Engineer: The target is a bacterial ribbon-helix-helix protein with a CopG domain, and the binder is an antibody Fv.

Target sequence: MIFLNKESDKKVRIKVRLYEEESEKLKRCASACGLSQSALIRQLCKGKAPKPQPQKEFWELLNALYDVHNSFQKCSKYEPSALEICKEIECLILDLQEAG

Starting design: VH: EVQLQESGPSLVKPSQTLSLTCSVTGDSVENHIWSWIRKFPGNKLEYMGYIRSSGSTYYHPSLKSRISITRDTSKNQHYLQLSSVTTEDTATYYCANVLGIYWGEGTLVTVSA VL: DIVLTQSPATLSVTPGDSVSLSCRASQSVEYGLHWYQQKSHESPRLLIKYASGLFSGIPSRFSGSGSGTDFTLSINSVETEDFGMYFCQQTYSSPPTFGGGTKLEIK

This is the structural model for those sequences.
Amino acid sequence: MIFLNKESDKKVRIKVRLYEEESEKLKRCASACGLSQSALIRQLCKGKAPKPQPQKEFWELLNALYDVHNSFQKCSKYEPSALEICKEIECLILDLQEAG
Amino acid sequence: EVQLQESGPSLVKPSQTLSLTCSVTGDSVENHIWSWIRKFPGNKLEYMGYIRSSGSTYYHPSLKSRISITRDTSKNQHYLQLSSVTTEDTATYYCANVLGIYWGEGTLVTVSA
Amino acid sequence: DIVLTQSPATLSVTPGDSVSLSCRASQSVEYGLHWYQQKSHESPRLLIKYASGLFSGIPSRFSGSGSGTDFTLSINSVETEDFGMYFCQQTYSSPPTFGGGTKLEIK
Repeated sequence: MIFLNKESDKKVRIKVRLYEEESEKLKRCASACGLSQSALIRQLCKGKAPKPQPQKEFWELLNALYDVHNSFQKCSKYEPSALEICKEIECLILDLQEAG
Repeated sequence: EVQLQESGPSLVKPSQTLSLTCSVTGDSVENHIWSWIRKFPGNKLEYMGYIRSSGSTYYHPSLKSRISITRDTSKNQHYLQLSSVTTEDTATYYCANVLGIYWGEGTLVTVSA
Repeated sequence: DIVLTQSPATLSVTPGDSVSLSCRASQSVEYGLHWYQQKSHESPRLLIKYASGLFSGIPSRFSGSGSGTDFTLSINSVETEDFGMYFCQQTYSSPPTFGGGTKLEIK
């Protein structure tokens, strides 16, 4: 599971369109590196070049994030701090889908 | 357990504004991205839009000129407003979180002279 | 907008039968396709996310498959509580869209 950096960083949000093959490369490299897509994009801006992989890993990540969200939601009655993680996961899922 | 309940008038006249409330219990309205979906007669579903925890919104392009989704954290509610309604806006309206995990029971709104 | 076409519109079966429901997209949605169940007088219930991911609490007799433009929801050995409407939804492209539904009814 991958979590994005905290809000305290000086980061700018961008929205881009990619060809299907380009989107696949981003998704696979993020999964293979254990990074969020945002974190991978930041590393790419520093000159790193990942190898493309099948787009299925991106969708497997999204599928897993649903399950993680549900698990933290269930935990929240025992550990209220889990609600903040659920909030972050909903945002992450939506952000990842909009980037695709 | 998160629970959602829609409320508002069941009958609205053409040209008026349809206003619905979704009351959230079991979690804070700030912890989810909230959607409105409607189901027309004949079982046709339409995704209307959402509001993020930041307050930013997305609206279906065909509704963008007449729709507003807002929220009130002090009341733990979110809202749908649809202006200039016609009989074609007759539908059952649902609130849900953006992931489609939590749904309200739905409320039928009939637009009729 | 991406149009999702569900077939058949109505499927009449006897409890114990195994069935497959089709959802076809007007253009590729990759794996961004979800399945919902809606019984009479109830709200929609998420069954399958991202084409094949069984959601928590959903019986294992439900399964999903497909990618791109062709998707299938399968119910192995239909039970009496399974009768109702089934909708597919894509969230690959904005606006998100739903299929027209398949009614699963008792023969």

How does the antibody sit?

Analyst: All structures and outcomes here are computed, so real binding may differ. Numbering is sequential along each chain; residues marked heavy or light are the antibody's, and the rest are the target's.

The Fv lies across a helical surface. Heavy Leu99, in CDR-H3, nestles among Tyr66, His69, Glu90 and Ile93. Heavy Ile33 rests on Cys91 and Leu94, heavy His32 hydrogen-bonds to Glu90, and heavy Arg52 forms salt bridges with Asp95 and Glu98. Light Tyr50 spreads over Trp59, Leu62, Asn63, Tyr66 and Gln97, while light Lys49 pairs with Asp67. This is our initial working design.

Engineer: What does heavy L99M + light Y50A do?

Analyst: The modelled interface deteriorates. Heavy Met99 keeps the leucine's contacts, but light Ala50 reaches only Asn63, giving up the tyrosine's broad packing and its hydrogen bond to Gln97. Losing that ring is the likelier cause, though the mutations aren't separated.

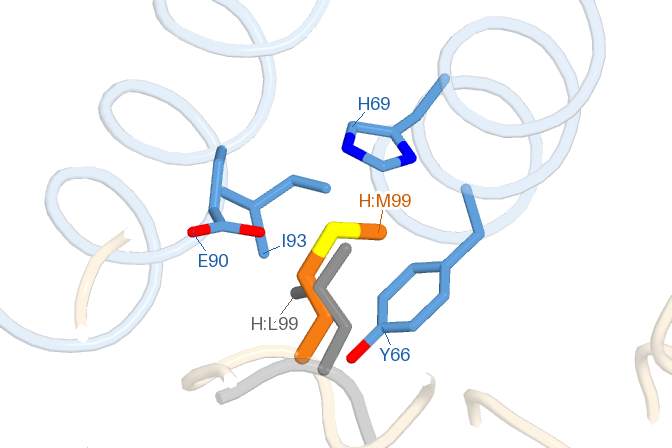
Heavy L99M beside Tyr66, His69, Glu90 and Ile93, with the old side chain gray, the new one orange and target residues blue. Each close-up shows one of several predicted models, with close polar atoms joined by dashes; the text counts only contacts that most of the models share.

Engineer: And heavy Y102G + light Y31V?

Analyst: That is expected to hurt. Glycine removes the packing of heavy Tyr102 on Gln73, and light Val31 still meets Trp59, but without an aromatic face. Hydrogen bonds from heavy Asp27 to Gln73 and heavy Tyr50 to Glu98 also go, and new contacts at Leu83 and Lys87 apparently don't compensate.

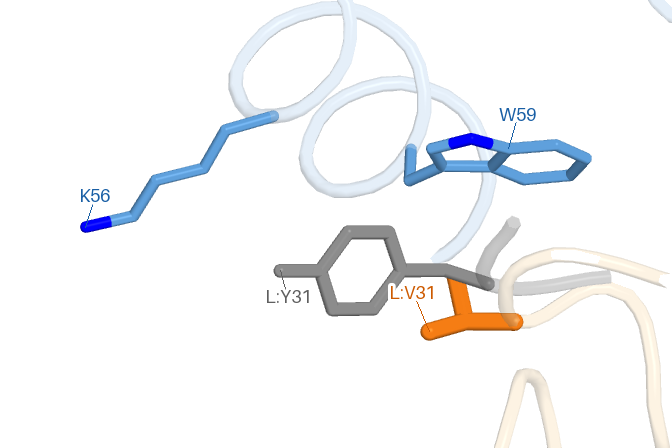
Light Y31V near Lys56 and Trp59.

Engineer: How does heavy S53G + heavy L99F fare?

Analyst: It scores below the working design. Heavy Ser53 only grazes Lys87 and Cys91, so glycine has little to lose. Heavy Phe99 packs on Tyr66, Glu90 and Ile93 but lacks the leucine's His69 contact and backbone hydrogen bond to Tyr66. A rigid ring may fit this spot poorly.

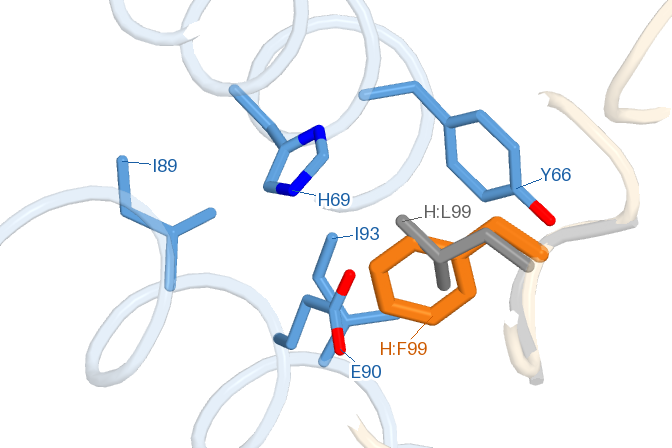
Heavy L99F among Tyr66, His69, Ile89, Glu90 and Ile93.

Engineer: What about heavy H32F + light Y31S?

Analyst: The pair is predicted to destabilize the complex. Heavy Phe32, in CDR-H1, adds packing on Cys86 and Lys87 but cannot hydrogen-bond to Glu90 as histidine does. Light Ser31 offers Trp59 much less surface than tyrosine, and heavy Asp27 loses its bond to Gln73. Either mutation could be responsible.

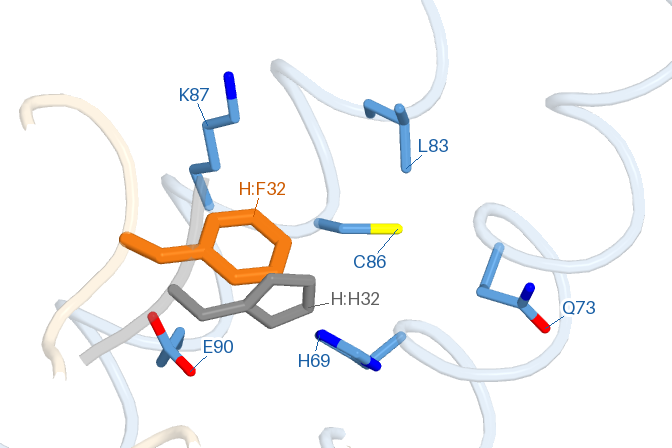
Heavy H32F with His69, Gln73, Leu83, Cys86, Lys87 and Glu90.

Engineer: Suppose we make heavy E30S + heavy S53Q.

Analyst: The modelled interface improves, and this becomes the working design. Heavy Gln53, in CDR-H2, is long enough to pack on Lys87, which serine only brushes. Heavy position 30 stays marginal to Lys87 either way, so the contacts don't reveal what removing its charge contributes.

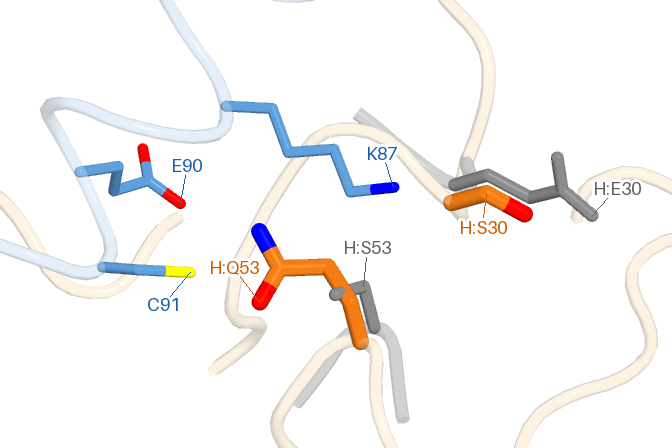
Heavy S53Q and heavy E30S near Lys87, Glu90 and Cys91.

Engineer: What happens with light Y92K + light S94K, in CDR-L3?

Analyst: This variant scores above the working design and replaces it. Light Lys92 keeps the tyrosine's packing on Trp59 and adds a hydrogen bond to the backbone of Gly100. Light Lys94 forms a salt bridge with Glu98, where serine has no steady contact. Positive charge plausibly suits this acidic end of the target.

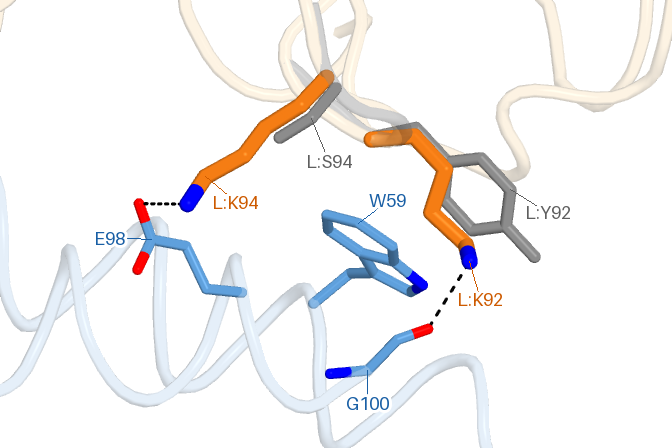
Light Y92K and light S94K with Trp59, Glu98 and Gly100.

Engineer: And light G53R + light T91V?

Analyst: The prediction is about level, so neither is kept. Light Arg53, in CDR-L2, gains a salt bridge with Glu60 and packs on Asn63. Light Val91 trades threonine's hydrogen bond to Gln97 for packing, and light Leu46 leaves Tyr66. Gains and losses may cancel.

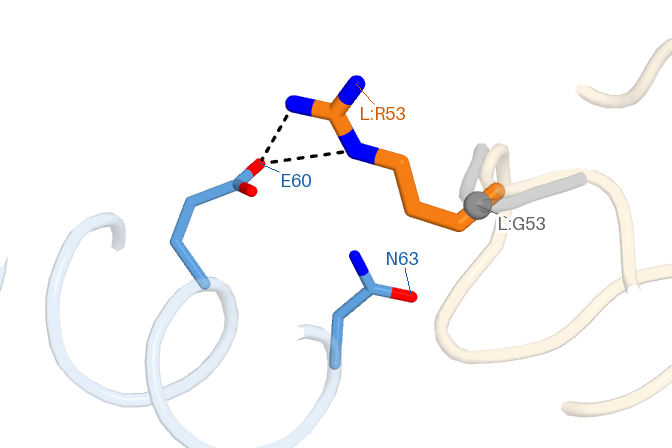
Light G53R beside Glu60 and Asn63.

Engineer: Where does light G32L + light F55H land?

Analyst: Below the working design. Light Leu32 adds packing on Trp59 and Gln97, but its neighbour, light Glu30, loses its Gln55 contact and its hydrogen bond to Trp59, perhaps through crowding in CDR-L1. Light His55 only skims Asn70, which phenylalanine rests against, and heavy Asn97 loses its bond to Glu90.

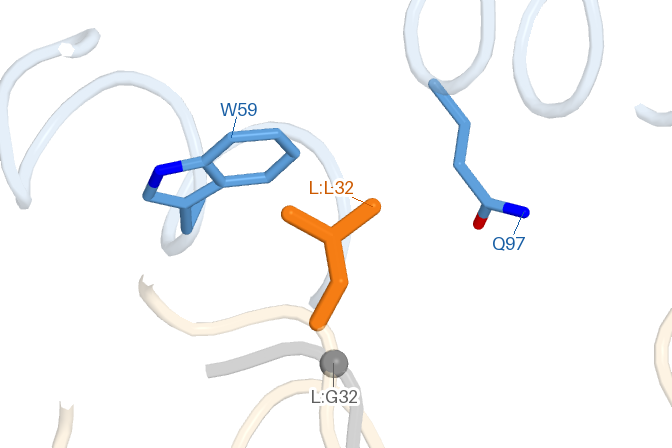
Light G32L with Trp59 and Gln97.

Engineer: What comes of heavy I33M + heavy Y50F?

Analyst: These are expected to hurt. Heavy Met33 reproduces the isoleucine's contacts, while heavy Phe50 stays on Leu94 but lacks the hydroxyl that bonds to Glu98. Heavy Asn97 and heavy Val98 also lose their hold on Glu90, and the latter on Leu94, so the cost may extend into CDR-H3.

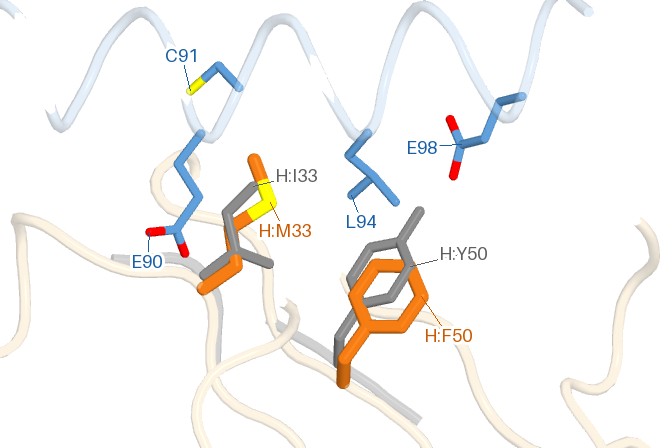
Heavy I33M and heavy Y50F near Glu90, Cys91, Leu94 and Glu98.

Engineer: How about light F55D + light S56N?

Analyst: The modelled interface holds steady, and the working design stays. Light Asp55 replaces packing on Asn70 with a hydrogen bond, while light Asn56 hardly reaches Lys74, to which serine bonds. This polar edge seems to accept different kinds of contact.

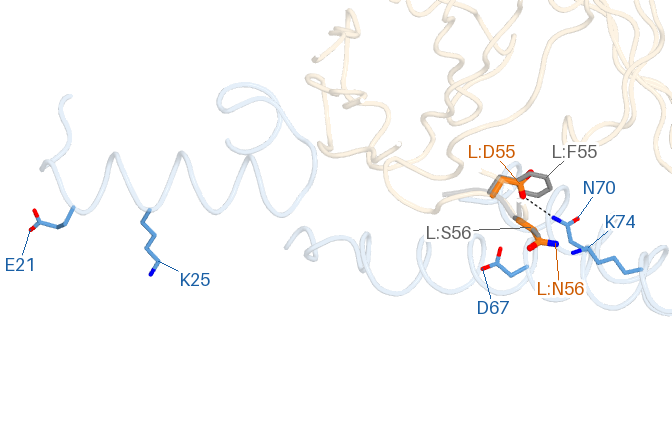
Light S56N and light F55D with Glu21, Lys25, Asp67, Asn70 and Lys74.

Engineer: And heavy I33V + light F55Y?

Analyst: No appreciable change is predicted, so we keep neither. The shorter heavy Val33 loses Cys91 but retains Leu94 and the backbone hydrogen bond to Glu90. Light Tyr55 still packs on Asn70 and adds a hydrogen bond to it. The two effects may be small or offsetting.

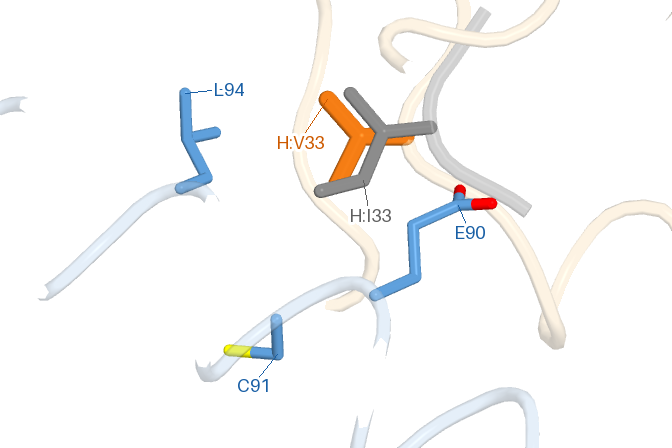
Heavy I33V beside Glu90, Cys91 and Leu94.

Engineer: What does heavy Q53S + light K92A do?

Analyst: It scores about the same and isn't adopted. Heavy Ser53 gives up the packing on Lys87, and light Ala92 loses the Gly100 bond and most contact with Trp59. Those contacts therefore look dispensable. The earlier gains may owe more to heavy Ser30 and light Lys94, though neither appears as a lone mutation.

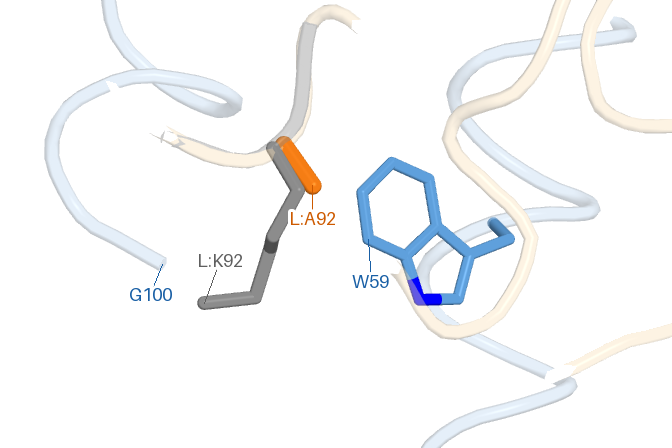
Light K92A near Trp59 and Gly100.

Engineer: What about heavy R52L + heavy L99A?

Analyst: The modelled interface deteriorates sharply. Heavy Leu52 forfeits arginine's salt bridges with Asp95 and Glu98 and scarcely reaches Leu94. Heavy Ala99 keeps its hold on Tyr66 but is too short for His69, Glu90 and Ile93. Charge pairing and central packing vanish together, so their shares of the loss are unclear.

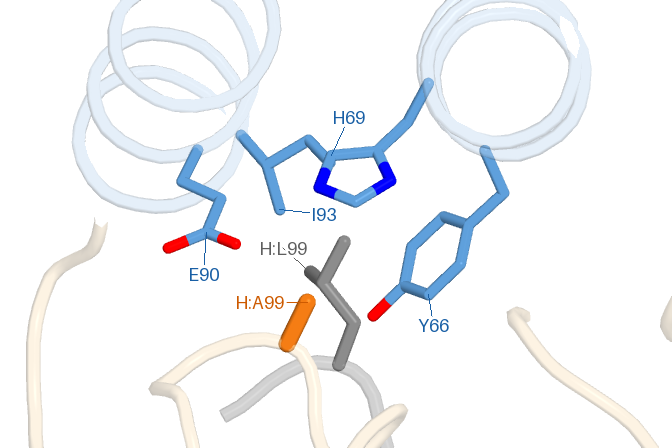
Heavy L99A with Tyr66, His69, Glu90 and Ile93.

Engineer: Suppose we make heavy I33W + light T91V.

Analyst: This is predicted to stabilize the complex, and it becomes the working design. Heavy Trp33 keeps the isoleucine's contacts and extends its broad ring to Asp95 and Glu98. Heavy Tyr50 and heavy Arg52 come off Leu94, and the arginine loses its Asp95 bridge. Light Val91 again packs on Gln97 instead of hydrogen-bonding. Since that mutation also appears in a level variant, the tryptophan is the likelier contributor.

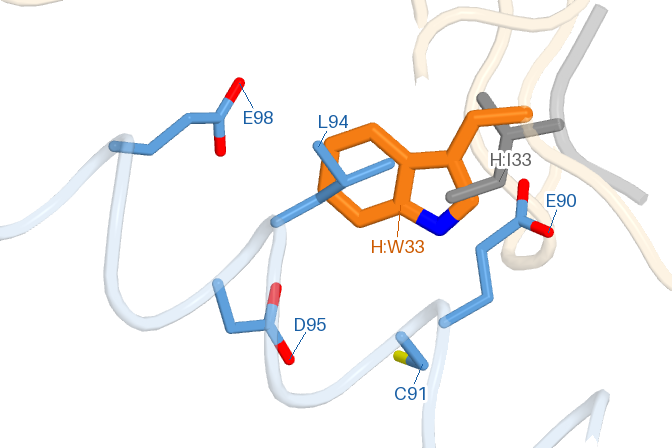
Heavy I33W against Glu90, Cys91, Leu94, Asp95 and Glu98.

Engineer: How does heavy S30I + light G53D fare?

Analyst: It scores below the working design. Heavy Ile30, like serine, only grazes Lys87. Light Asp53 packs against Asn63 and hydrogen-bonds to it, unlike glycine, but brings a negative charge close to Asp67. Repulsion is a plausible cause, consistent with arginine being tolerated there.

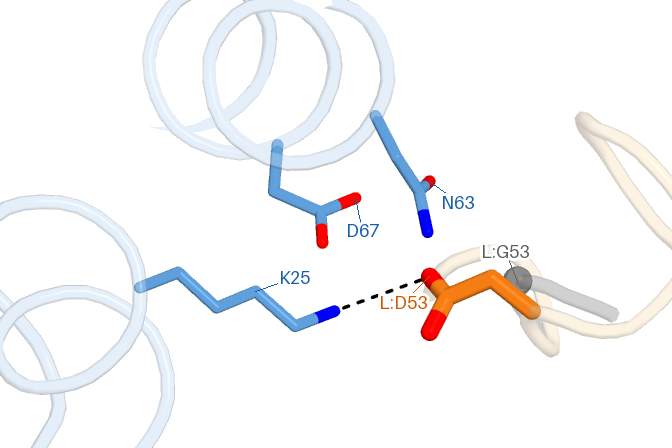
Light G53D near Lys25, Asn63 and Asp67.

Engineer: And light Y31I + light F55I?

Analyst: That combination is expected to hurt. Light Ile31 retains Trp59 but loses the contact that tyrosine makes with Lys56 in the working design. Light Ile55 packs on Tyr66 instead of Asn70. These branched side chains may lack the reach of the rings they replace.

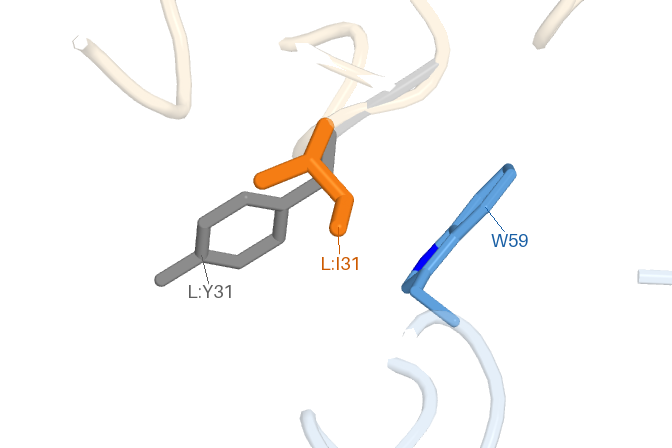
Light Y31I beside Trp59, with the old binder laid onto the new pose.

Engineer: What happens with heavy V98W + heavy L99H?

Analyst: The complex is predicted to be strongly destabilized. Heavy Trp98 expands from valine's Leu94 contact onto Tyr66, His69, Glu90 and Ile93, the leucine's usual site, and hydrogen-bonds to Glu90. Heavy His99 is left packing only on Tyr66, without the backbone bond, and heavy Trp33 loses Cys91 and Asp95. Filling the site from the adjacent position seems to upset the surrounding fit.

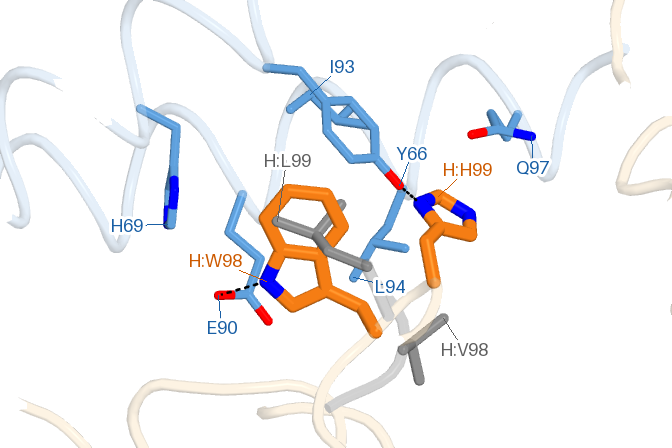
Heavy L99H and heavy V98W among Tyr66, His69, Glu90, Ile93, Leu94 and Gln97.

Engineer: Where does light F55Y + light K92H land?

Analyst: Roughly even with the working design, which stands. Light Tyr55 exchanges packing on Asn70 for a hydrogen bond. Light His92 stays on Trp59 but drops the Gly100 bond, again suggesting that this bond matters little.

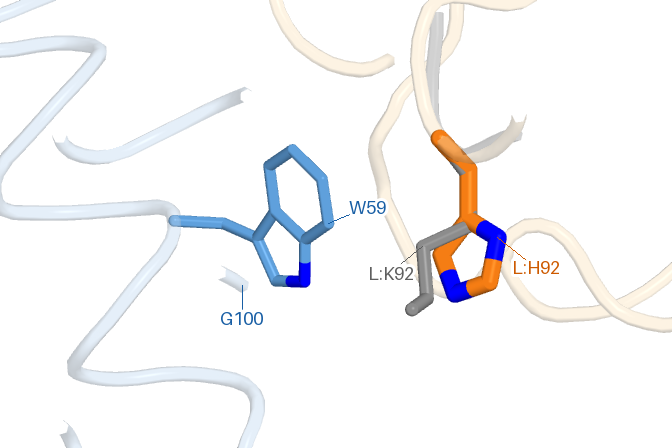
Light K92H with Trp59 and Gly100.

Engineer: Which design comes out best overall?

Analyst: The one carrying heavy E30S + I33W + S53Q and light T91V + Y92K + S94K. It scores far above the start, and its interface is predicted with confidence.

Final design: VH: EVQLQESGPSLVKPSQTLSLTCSVTGDSVSNHWWSWIRKFPGNKLEYMGYIRQSGSTYYHPSLKSRISITRDTSKNQHYLQLSSVTTEDTATYYCANVLGIYWGEGTLVTVSA VL: DIVLTQSPATLSVTPGDSVSLSCRASQSVEYGLHWYQQKSHESPRLLIKYASGLFSGIPSRFSGSGSGTDFTLSINSVETEDFGMYFCQQVKSKPPTFGGGTKLEIK

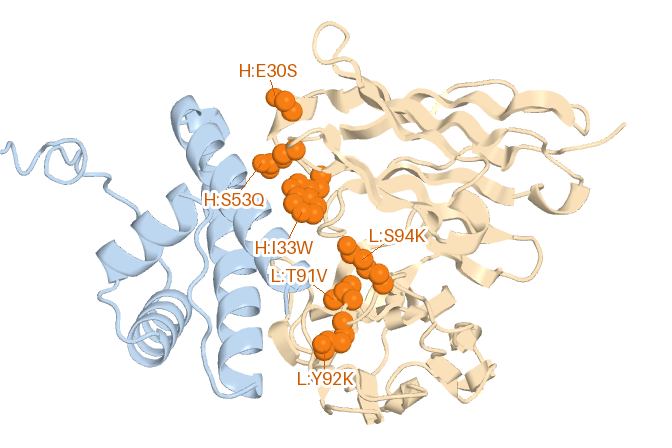
The whole final complex, with the target pale blue, the binder pale orange and side chains that differ from the start as orange spheres.

Engineer: So what does this target want from a binder?

Analyst: The predictions favor a well-fitted hydrophobic core with polar partners around it, although paired mutations leave individual credit uncertain. Leucine at heavy 99 suits the site formed by Tyr66, His69, Glu90 and Ile93; every variant replacing it scores lower. Tryptophan at heavy 33 covers the surface around Leu94. Tyrosines at light 31 and light 50 cover the Trp59 region.

The acidic residues appear to want hydrogen-bond donors and positive charges: heavy His32 for Glu90, light Lys49 for Asp67, and heavy Tyr50, heavy Arg52 and light Lys94 for Glu98. Heavy 53 and light 92 look more forgiving, as does light 55 when it keeps a firm contact with Asn70.

The predictions argue against stripping those tyrosines and donors, placing an acid near Asp67, or adding bulk at heavy 98 or light 32, where new contacts come with the loss of established ones.